Q: What is the target, and where does the binder sit on it?

A: It is a bacterial NIPSNAP domain-containing protein. The site combines an extended, partly hydrophobic loop, a second loop and a helix rich in polar side chains.

Q: The target sequence is: MRRNRTDPPRPDVLRDGPAGVRRGLPRCATLTLTFSGGVRMIYELRTYNLTANSVPEVERRFAEKIEARTKLSPLVGFWHTEIGPLNQIVHLWAYESLQQRADVRTRAIADGIWPPDITEFAVSMESDILLGSPVNDPLDGPREWGNLYELRMYTFPSGTVRSVMQQFSEQAAKRLEMYPGCFFMSDLGQLNRFYQLWPYKDWAHRDEMRAIYLKEGIWPAHTDVSAVHQLVRHMVPASFSPLH

The starting design, a 73-residue minibinder, is: VSAFTPAEQASILEQYDAQFSALEEKGWGDAEIDLFISANVRRNAARLGLDEAELEELRELARGLYRRRRAAA

In silico complex, binder last:
């Protein structure tokens, strides 16, 4: 497991003095805060449809190149579908901007480190640029969140998705205190989409958490407009996925 | 009395100022920034081991800064 590089030393402060004045260790002169990556980053979600039975070999070829590639920009997670549309890989990348994305990808190709050659297995490939919710956990390194990831993709009427993400985010506090989750909305690619990424340890844990959410009235969230289409994928992280 | 030294307060404000700029550049408004403050203060308080009074002071530093930014806009 890779440690988060942004963890600061714990500040402990004791103060000297008689008569109620305590002695202290100096607190760090600057406090380092951590912030959701969503407020500064854009995300690229890549969805590849593959030929039957090719996922293990495709993941192996990505694994061969991923260490060199992630030195250029972060991988957030990499999965294959278990339930939902079959024979897909789904991978999520973070960039500071579209310009940085362009620069990174050009350099990776020029240096011969990207992309893995999977042309014999690729049926189709999609790329979508997403913006993350301000309430997301930091997506800045490895997490041990579990072996099951539920990706929900809801399409909403035009012009409503930002408000939808706000409404979901407002209602998510109790759920996010219990277990992690992330929200995204479309920026480029297929428009009008709201995404929810829910990790679970396994299927049993998913059943347990959903029973609690219903019993306690924590979830589902309510929005003033309804989704016009809903798709779900249940996914398993690849061995090299930071979110796993 | 403040739980943060003047140097700590200045650092906190500088860090939130950069974040509010980033949020505003992405077109986030008052409601999204309030959600950010609430979630971020809670996470940092837990990570830094802040007590309830320190958490509330951190929240008020962030909210106060955002109010001043809006007033200046």
């Amino acid at each position: 497991m890779r440690r988060n590089r942004t963890d600061p030393p714990r500040p402990d402060v004791l103060r000297d003095g008689p008569a109620g004045v305590r002695r202290g260790l100096p607190r760090c002169a600057t406090l380092t805060l951590t912030f959701s990556g969503g407020v500064r980053m854009i995300y690229e979600l890549r969805t590849y449809n593959l030929t039957a039975n090719s996922v293990p070999e495709v993941e192996r070829r990505f694994a061969e190149k991923i260490e060199a590639r992630t030195k250029l920009s972060p991988l957030v997670g990499f999965w294959h579908t278990e339930i939902g549309p079959l024979n897909q890989i789904v991978h999520l990348w973070a960039y500071e901007s579209l310009q940085q994305r362009a620069d990174v990808r050009t350099r990776a190709i020029a240096d011969g480190i990207w992309p893995p050659d999977i042309t014999e297995f690729a049926v189709s490939m999609e790329s979508d640029i997403l913006l993350g919710s301000p309430v997301n956990d930091p997506l800045d390194g490895p997490r041990e969140w579990g072996n099951l990831y539920e990706l929900r993709m809801y399409t909403f009427p035009s012009g409503t998705v930002r408000s939808v993400m706000q409404q979901f985010s407002e209602q998510a506090a109790k759920r996010l205190e219990m277990y992690p989750g992330c929200f995204f909305m479309s920026d480029l690619g297929q428009l009008n989409r709201f995404y929810q990424l829910w990790p679970y340890k396994d299927w049993a844990h998913r059943d347990e958490m959903r029973a609690i959410y219903l019993k306690e009235g924590i979830w589902p969230a309510h929005t003033d407009v309804s989704a016009v289409h809903q798709l779900v994928r249940h996914m398993v992280p690849a061995s090299f996925s930071p979110l796993h | 009395v403040s739980a943060f030294t003047p140097a700590e307060q200045a650092s906190i404000l500088e860090q939130y100022d950069a974040q509010f700029s980033a949020l505003e550049e992405k077109g986030w408004g008052d409601a999204e920034i309030d959600l950010f403050i609430s979630a971020n203060v809670r996470r940092n308080a837990a990570r830094l081991g802040l007590d309830e009074a320190e958490l509330e002071e951190l929240r008020e530093l962030a909210r106060g800064l955002y109010r001043r930014r809006r007033a200046a806009a």

How do they meet?

A: The binder's first two helices lie against target residues L31 to R40, while helix 2 and the loop before it also reach the target's P134 to P138 loop and its helical stretch from R162 to E177. Every structure and effect here comes from a prediction model, with no binding measurements behind it.

Q: What do A3Q, E8F and M at position 32, E32M, do together?

A: Computed binding goes up sharply, and this mutant becomes the baseline. In helix 1, F8 trades a salt bridge with target R27 for packing on R27, C28 and A29, keeping L31. In helix 2, M32 settles against target P134, Q166 and S169, where glutamate made only glancing contact. Binder Q3 adds a backbone hydrogen bond to target R27. Better packing is a plausible cause, but no edit is isolated.

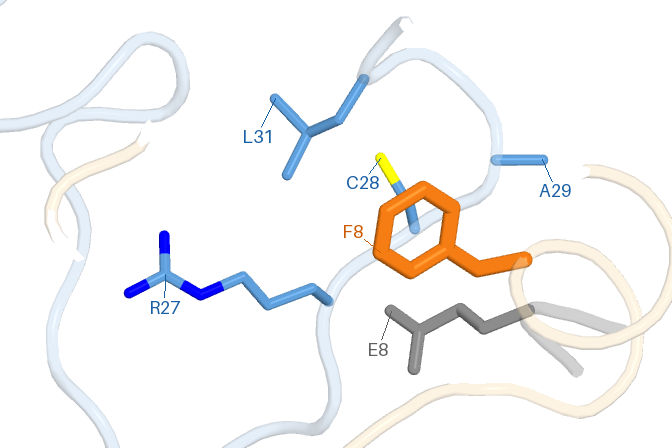
E8F beside target R27, C28, A29 and L31, with the old side chain gray, the new one orange and target residues blue. Here and below, any dashes link polar atoms that lie close in one sampled model; the discussion ignores those that don't recur across predictions.

Q: On that baseline, what about Q3V, K26E and F36I?

A: The mutant is far less likely to bind, by the model, which cannot place it reliably. In the baseline, binder K26 rests on target R40, and binder F36 on target F35, V39 and P134. Losing an aromatic ring that spans both target segments may matter, though either other edit could contribute.

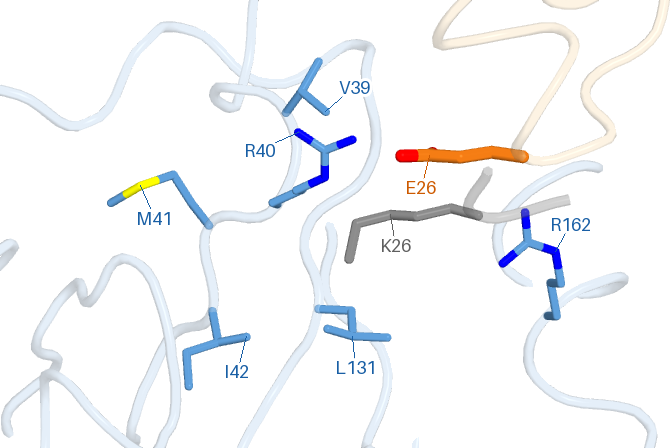
K26E near target V39, R40, M41 and R162.

Q: And Y16H with L35A?

A: Computed binding holds about level, so the baseline stays. In helix 1, H16 keeps target F35 but lets go of L33. In helix 2, A35 only grazes target S169 and E170, where leucine packed. Those contacts appear dispensable here.

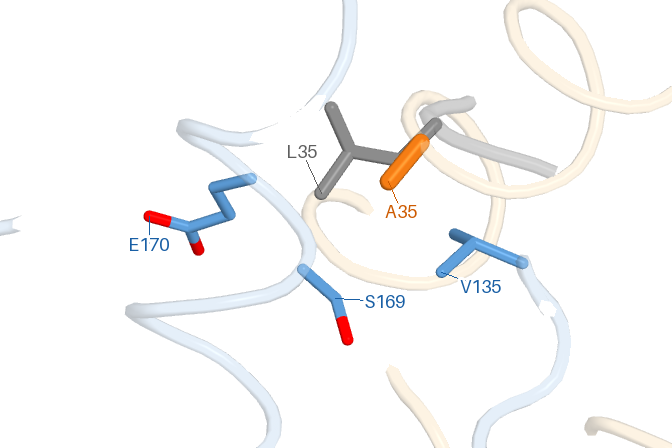
L35A facing target V135, S169 and E170.

Q: How do T5V and R43Y fare?

A: They give a far poorer predicted binder, with no dependable pose. Binder T5, in the opening loop, hydrogen-bonds to the backbone of target R27. R43, in helix 2, bonds to the backbone of target V135 and N136 and pairs with D137. Tyrosine cannot supply that positive charge and valine lacks threonine's hydroxyl, so either could be costly.

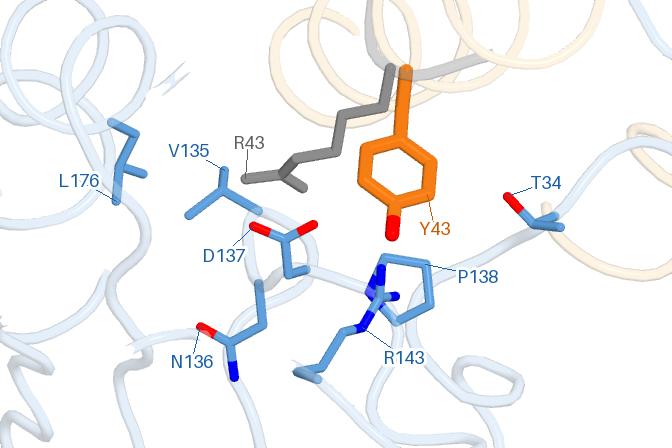
R43Y laid onto the earlier design's pose, near target V135, N136 and D137.

Q: What happens with N40V, N44R and E54K?

A: The mutant is inferior by the score. Binder N40 and N44, both in helix 2, hydrogen-bond to the backbone of target T34, and E54 in helix 3 forms a salt bridge with target R27. None of the replacements keeps a steady contact, and the pose shifts. Arginine may be too long for position 44, and lysine reverses the charge facing R27.

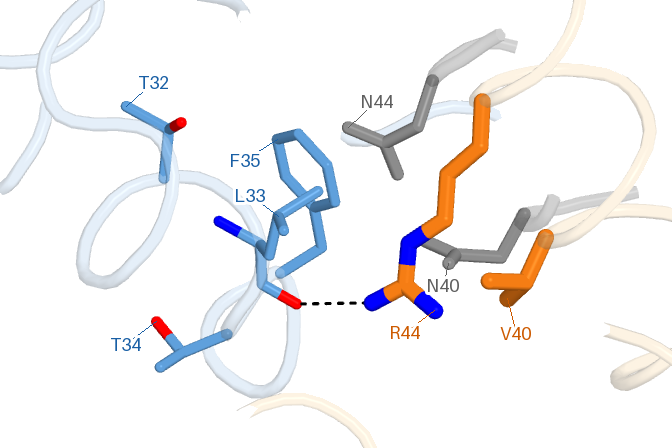
N44R and N40V along target T32, L33, T34 and F35.

Q: What about F8E, A22G and K26Q?

A: It is about as likely to bind, by the model, and is not carried forward. Binder E8 regains its salt bridge with target R27, G22 loses the packing on target R40, and Q26 hydrogen-bonds to the backbone of target V39. Unless the other edits compensate, F8 may not be the main source of the earlier gain.

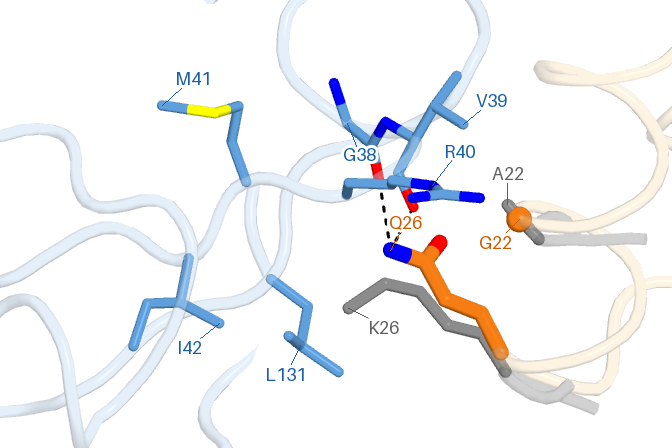
K26Q and A22G beside target G38, V39, R40 and M41.

Q: And Q15V with R42K?

A: The score is essentially unchanged, as is the baseline. In helix 1, V15 holds target L33 but loses F35, and the pose shifts. In helix 2, K42 preserves the salt bridge to target E177, suggesting that either positive side chain serves.

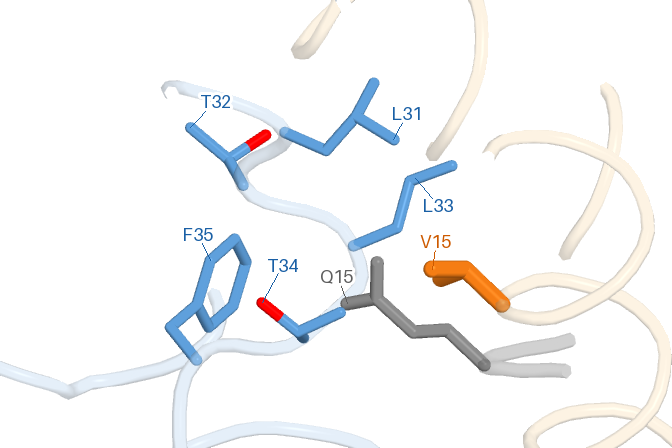
Q15V near target L31, L33 and F35.

Q: What do A7E, N40I and N44E give?

A: Computed binding goes down. Binder E7 and I40 find no lasting partner, and E44 merely brushes target T34 and F35. Backbone bonding to T34 disappears again. Unlike asparagine, a charged glutamate cannot donate a hydrogen bond, which may make it a poor match for exposed backbone.

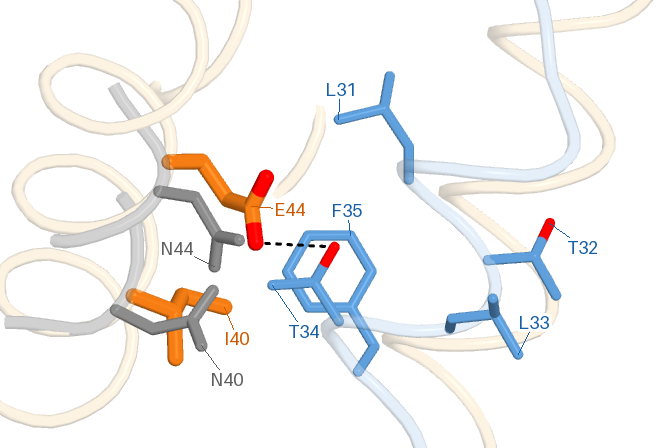
N44E and N40I beside target L33, T34 and F35.

Q: How about Q19W, K26M and N40F?

A: This mutant is far inferior by the score. In helix 1, W19 keeps target F35 and adds S36, but M26 loses target R40, retaining only its backbone bond to R162. Binder F40 has no stable contact where asparagine met target T34 and F35. The large rings may fit this stretch badly, though the cause cannot be separated.

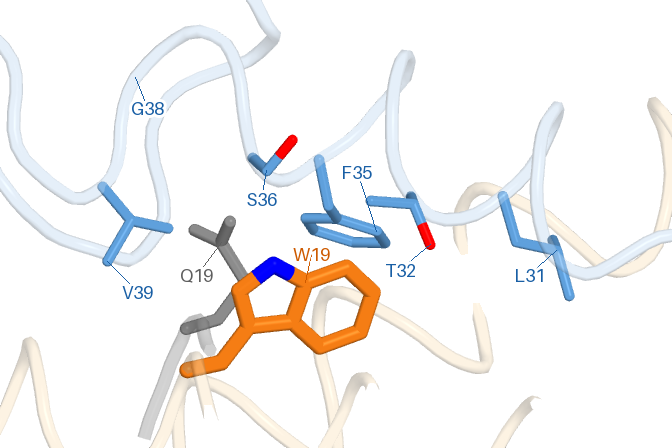
Q19W near target F35, S36 and V39.

Q: And Q19Y, K26V and M32E?

A: The result is a poorer predicted binder, in a shifted pose. Binder Y19 adds target V39, and V26 moves onto target M41, I42 and L131. Binder E32 gains a salt bridge with target R162 but gives up Q166 and S169. The new charge pair may not repay methionine's lost packing.

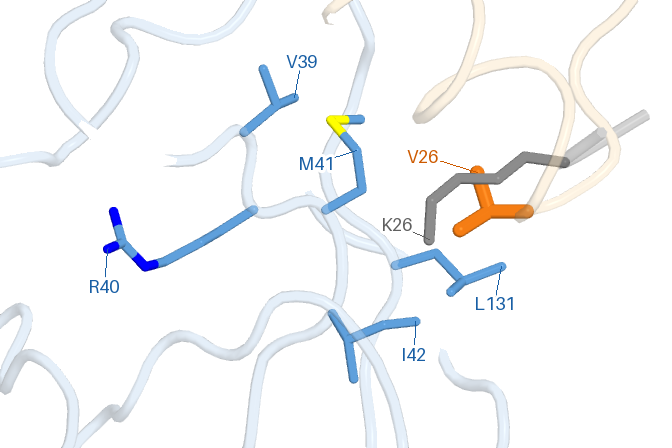
K26V among target R40, M41, I42 and L131.

Q: What follows from F4W and D51K?

A: Computed binding hardly moves, and neither edit is kept. Both sit in binder loops. W4 loses phenylalanine's contact with target R27, and position 51 has no consistent target contact with either charge, so neither seems to carry the interface.

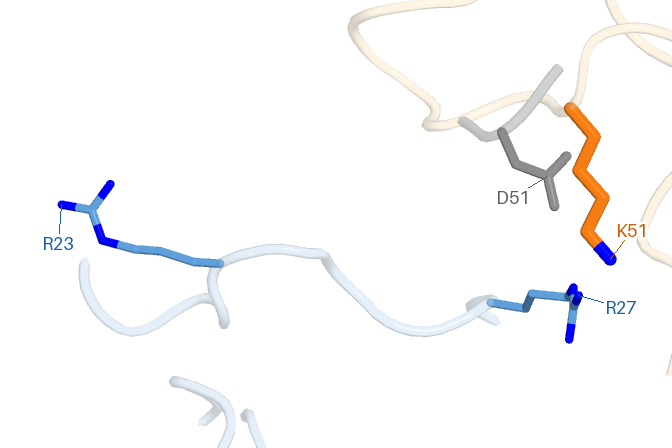
D51K with target R23 and R27.

Q: What about F36D with N44F?

A: By the model, the mutant is much less likely to bind. Binder D36 hydrogen-bonds to target S36 and keeps P134, but abandons F35 and V39. Binder F44 packs along target L33 to F35 without asparagine's bond to the T34 backbone. A charge in a hydrophobic patch and an unpartnered backbone group are both plausible penalties.

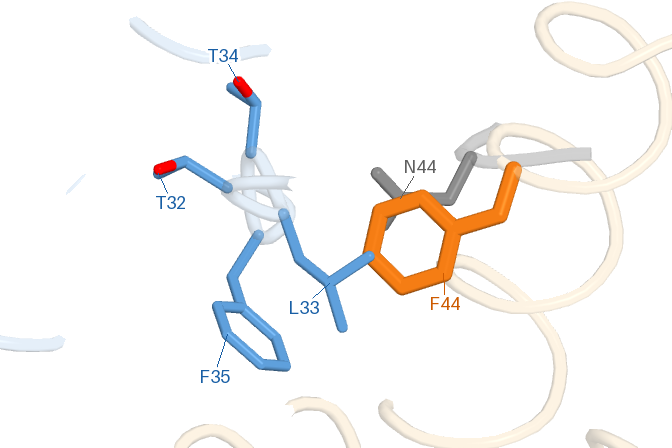
N44F against target L33, T34 and F35.

Q: And A31H with N40S?

A: This is a better predicted binder, and it becomes the baseline. In helix 2, H31 packs against target Q166 and E170 and hydrogen-bonds to E170, both of which alanine scarcely reached. Binder S40 keeps target F35 but drops the bond to T34, so that bond from position 40 appears optional. The pose shifts, bringing binder I12 onto target L31 and binder Q19 onto target V39. Either edit could be responsible.

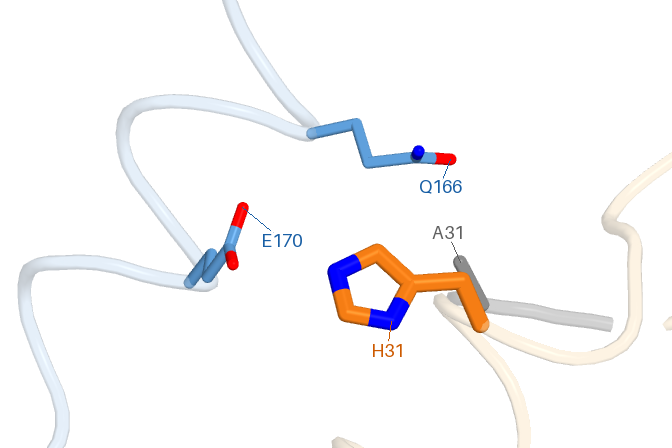
A31H beside target Q166 and E170.

Q: From there, what do A7I and M32V do?

A: They send computed binding down. Binder I7 only skims target A29. The shorter V32 keeps target P134 and Q166 but misses S169, while neighbouring H31 loses its packing on Q166. This suggests that methionine's reach is useful.

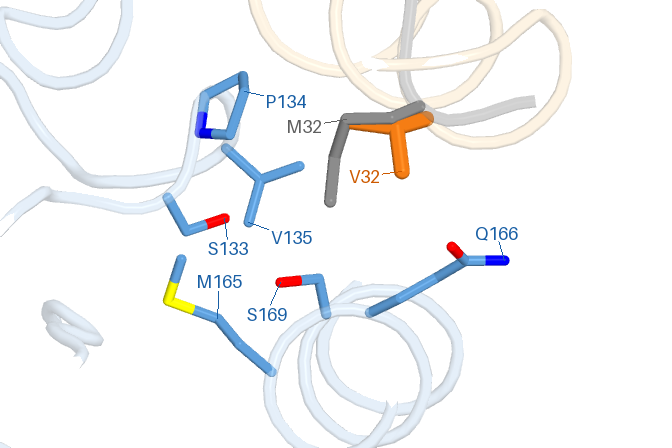
M32V near target P134, Q166 and S169.

Q: How do Y16M and D51E fare?

A: The mutant is inferior by the score. Binder M16 retains target F35 without L33, and E51 hardly meets target R27. The pose shifts, and binder S11 and I12 lose target L31. Histidine at position 16 also loses L33 without evident cost, so that contact alone does not explain the drop.

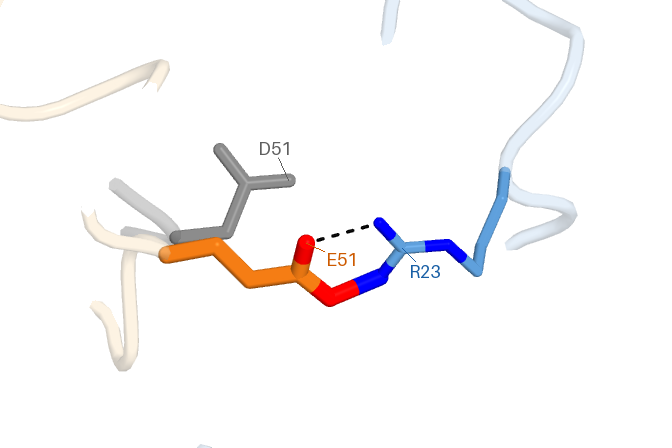
D51E near target R23, with the old binder laid onto the new pose.

Q: What about F8E, K26A and M32E?

A: Computed binding goes down steeply. Binder E8 exchanges packing on target A29 and T30 for the R27 salt bridge. A26 loses the bonds that this baseline's lysine makes to the backbone of target V39 and M41, and E32 is left with faint contact around target P134 and Q166. The pose shifts, perhaps because several parts of the interface weaken at once.

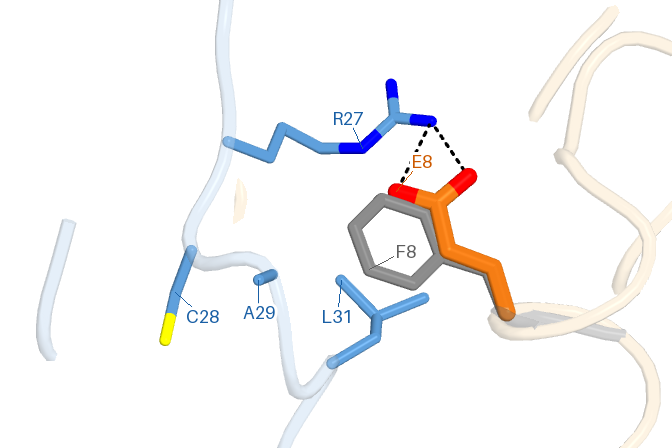
F8E beside target R27, A29 and L31, with the old binder laid onto the new pose.

Q: And Y16M with L48W?

A: It is less likely to bind, by the model. Binder M16 again loses target L33, while W48 in helix 2 swaps target L25 for L33 and keeps L31. The pose shifts, and binder S11 and I12 again leave target L31. The repeated pattern points toward Y16M, although that edit never appears alone.

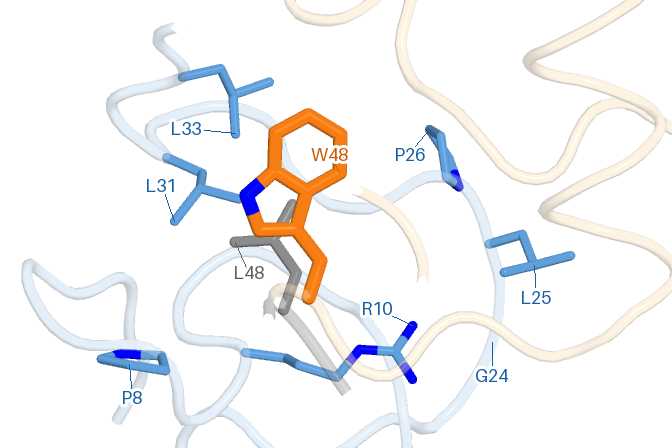
L48W among target L25, L31 and L33.

Q: Which design is best overall?

A: The one carrying A3Q, E8F, A31H, E32M and N40S. It is a far better predicted binder than the start, with a confidently modelled interface.

Its sequence is: VSQFTPAFQASILEQYDAQFSALEEKGWGDHMIDLFISASVRRNAARLGLDEAELEELRELARGLYRRRRAAA

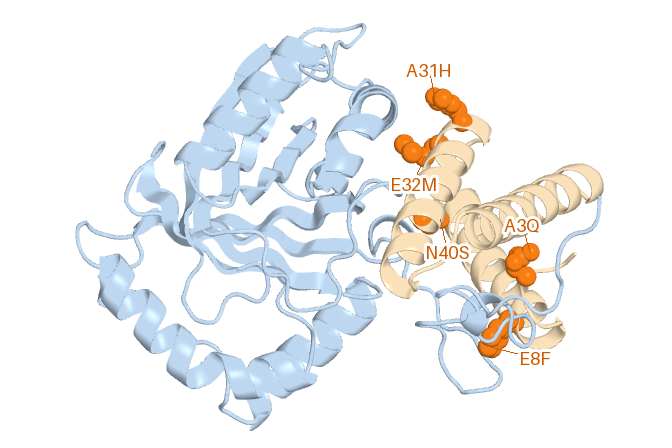
The whole final complex, with the target pale blue, the binder pale orange and side chains that differ from the start as orange spheres.

Q: So what does this target want from a binder?

A: The predictions favor hydrophobic packing combined with hydrogen bonds to exposed target backbone, though grouped edits leave each position's role an inference. For packing, they favor aromatic F36 across target F35, V39 and P134, a long, uncharged M32 against target P134, Q166 and S169, and a ring at position 16 on target F35. Binder W28 also rests on target P134 and M165, but is never varied.

For polar contacts, they favor binder N44 at the target T34 backbone, R43 at target V135 to D137, and a donor such as lysine or glutamine at position 26, by target V39. They also favor binder H31 facing target E170, together with a small serine at 40. Binder positions 4, 8, 15, 35 and 42 appear more forgiving.

They disfavor acidic residues at binder positions 32 and 36, branched or bulky hydrophobic ones at 40, and charged or aromatic replacements for N44. Against this target, a new salt bridge is no assurance of better predicted binding when packing is lost with it.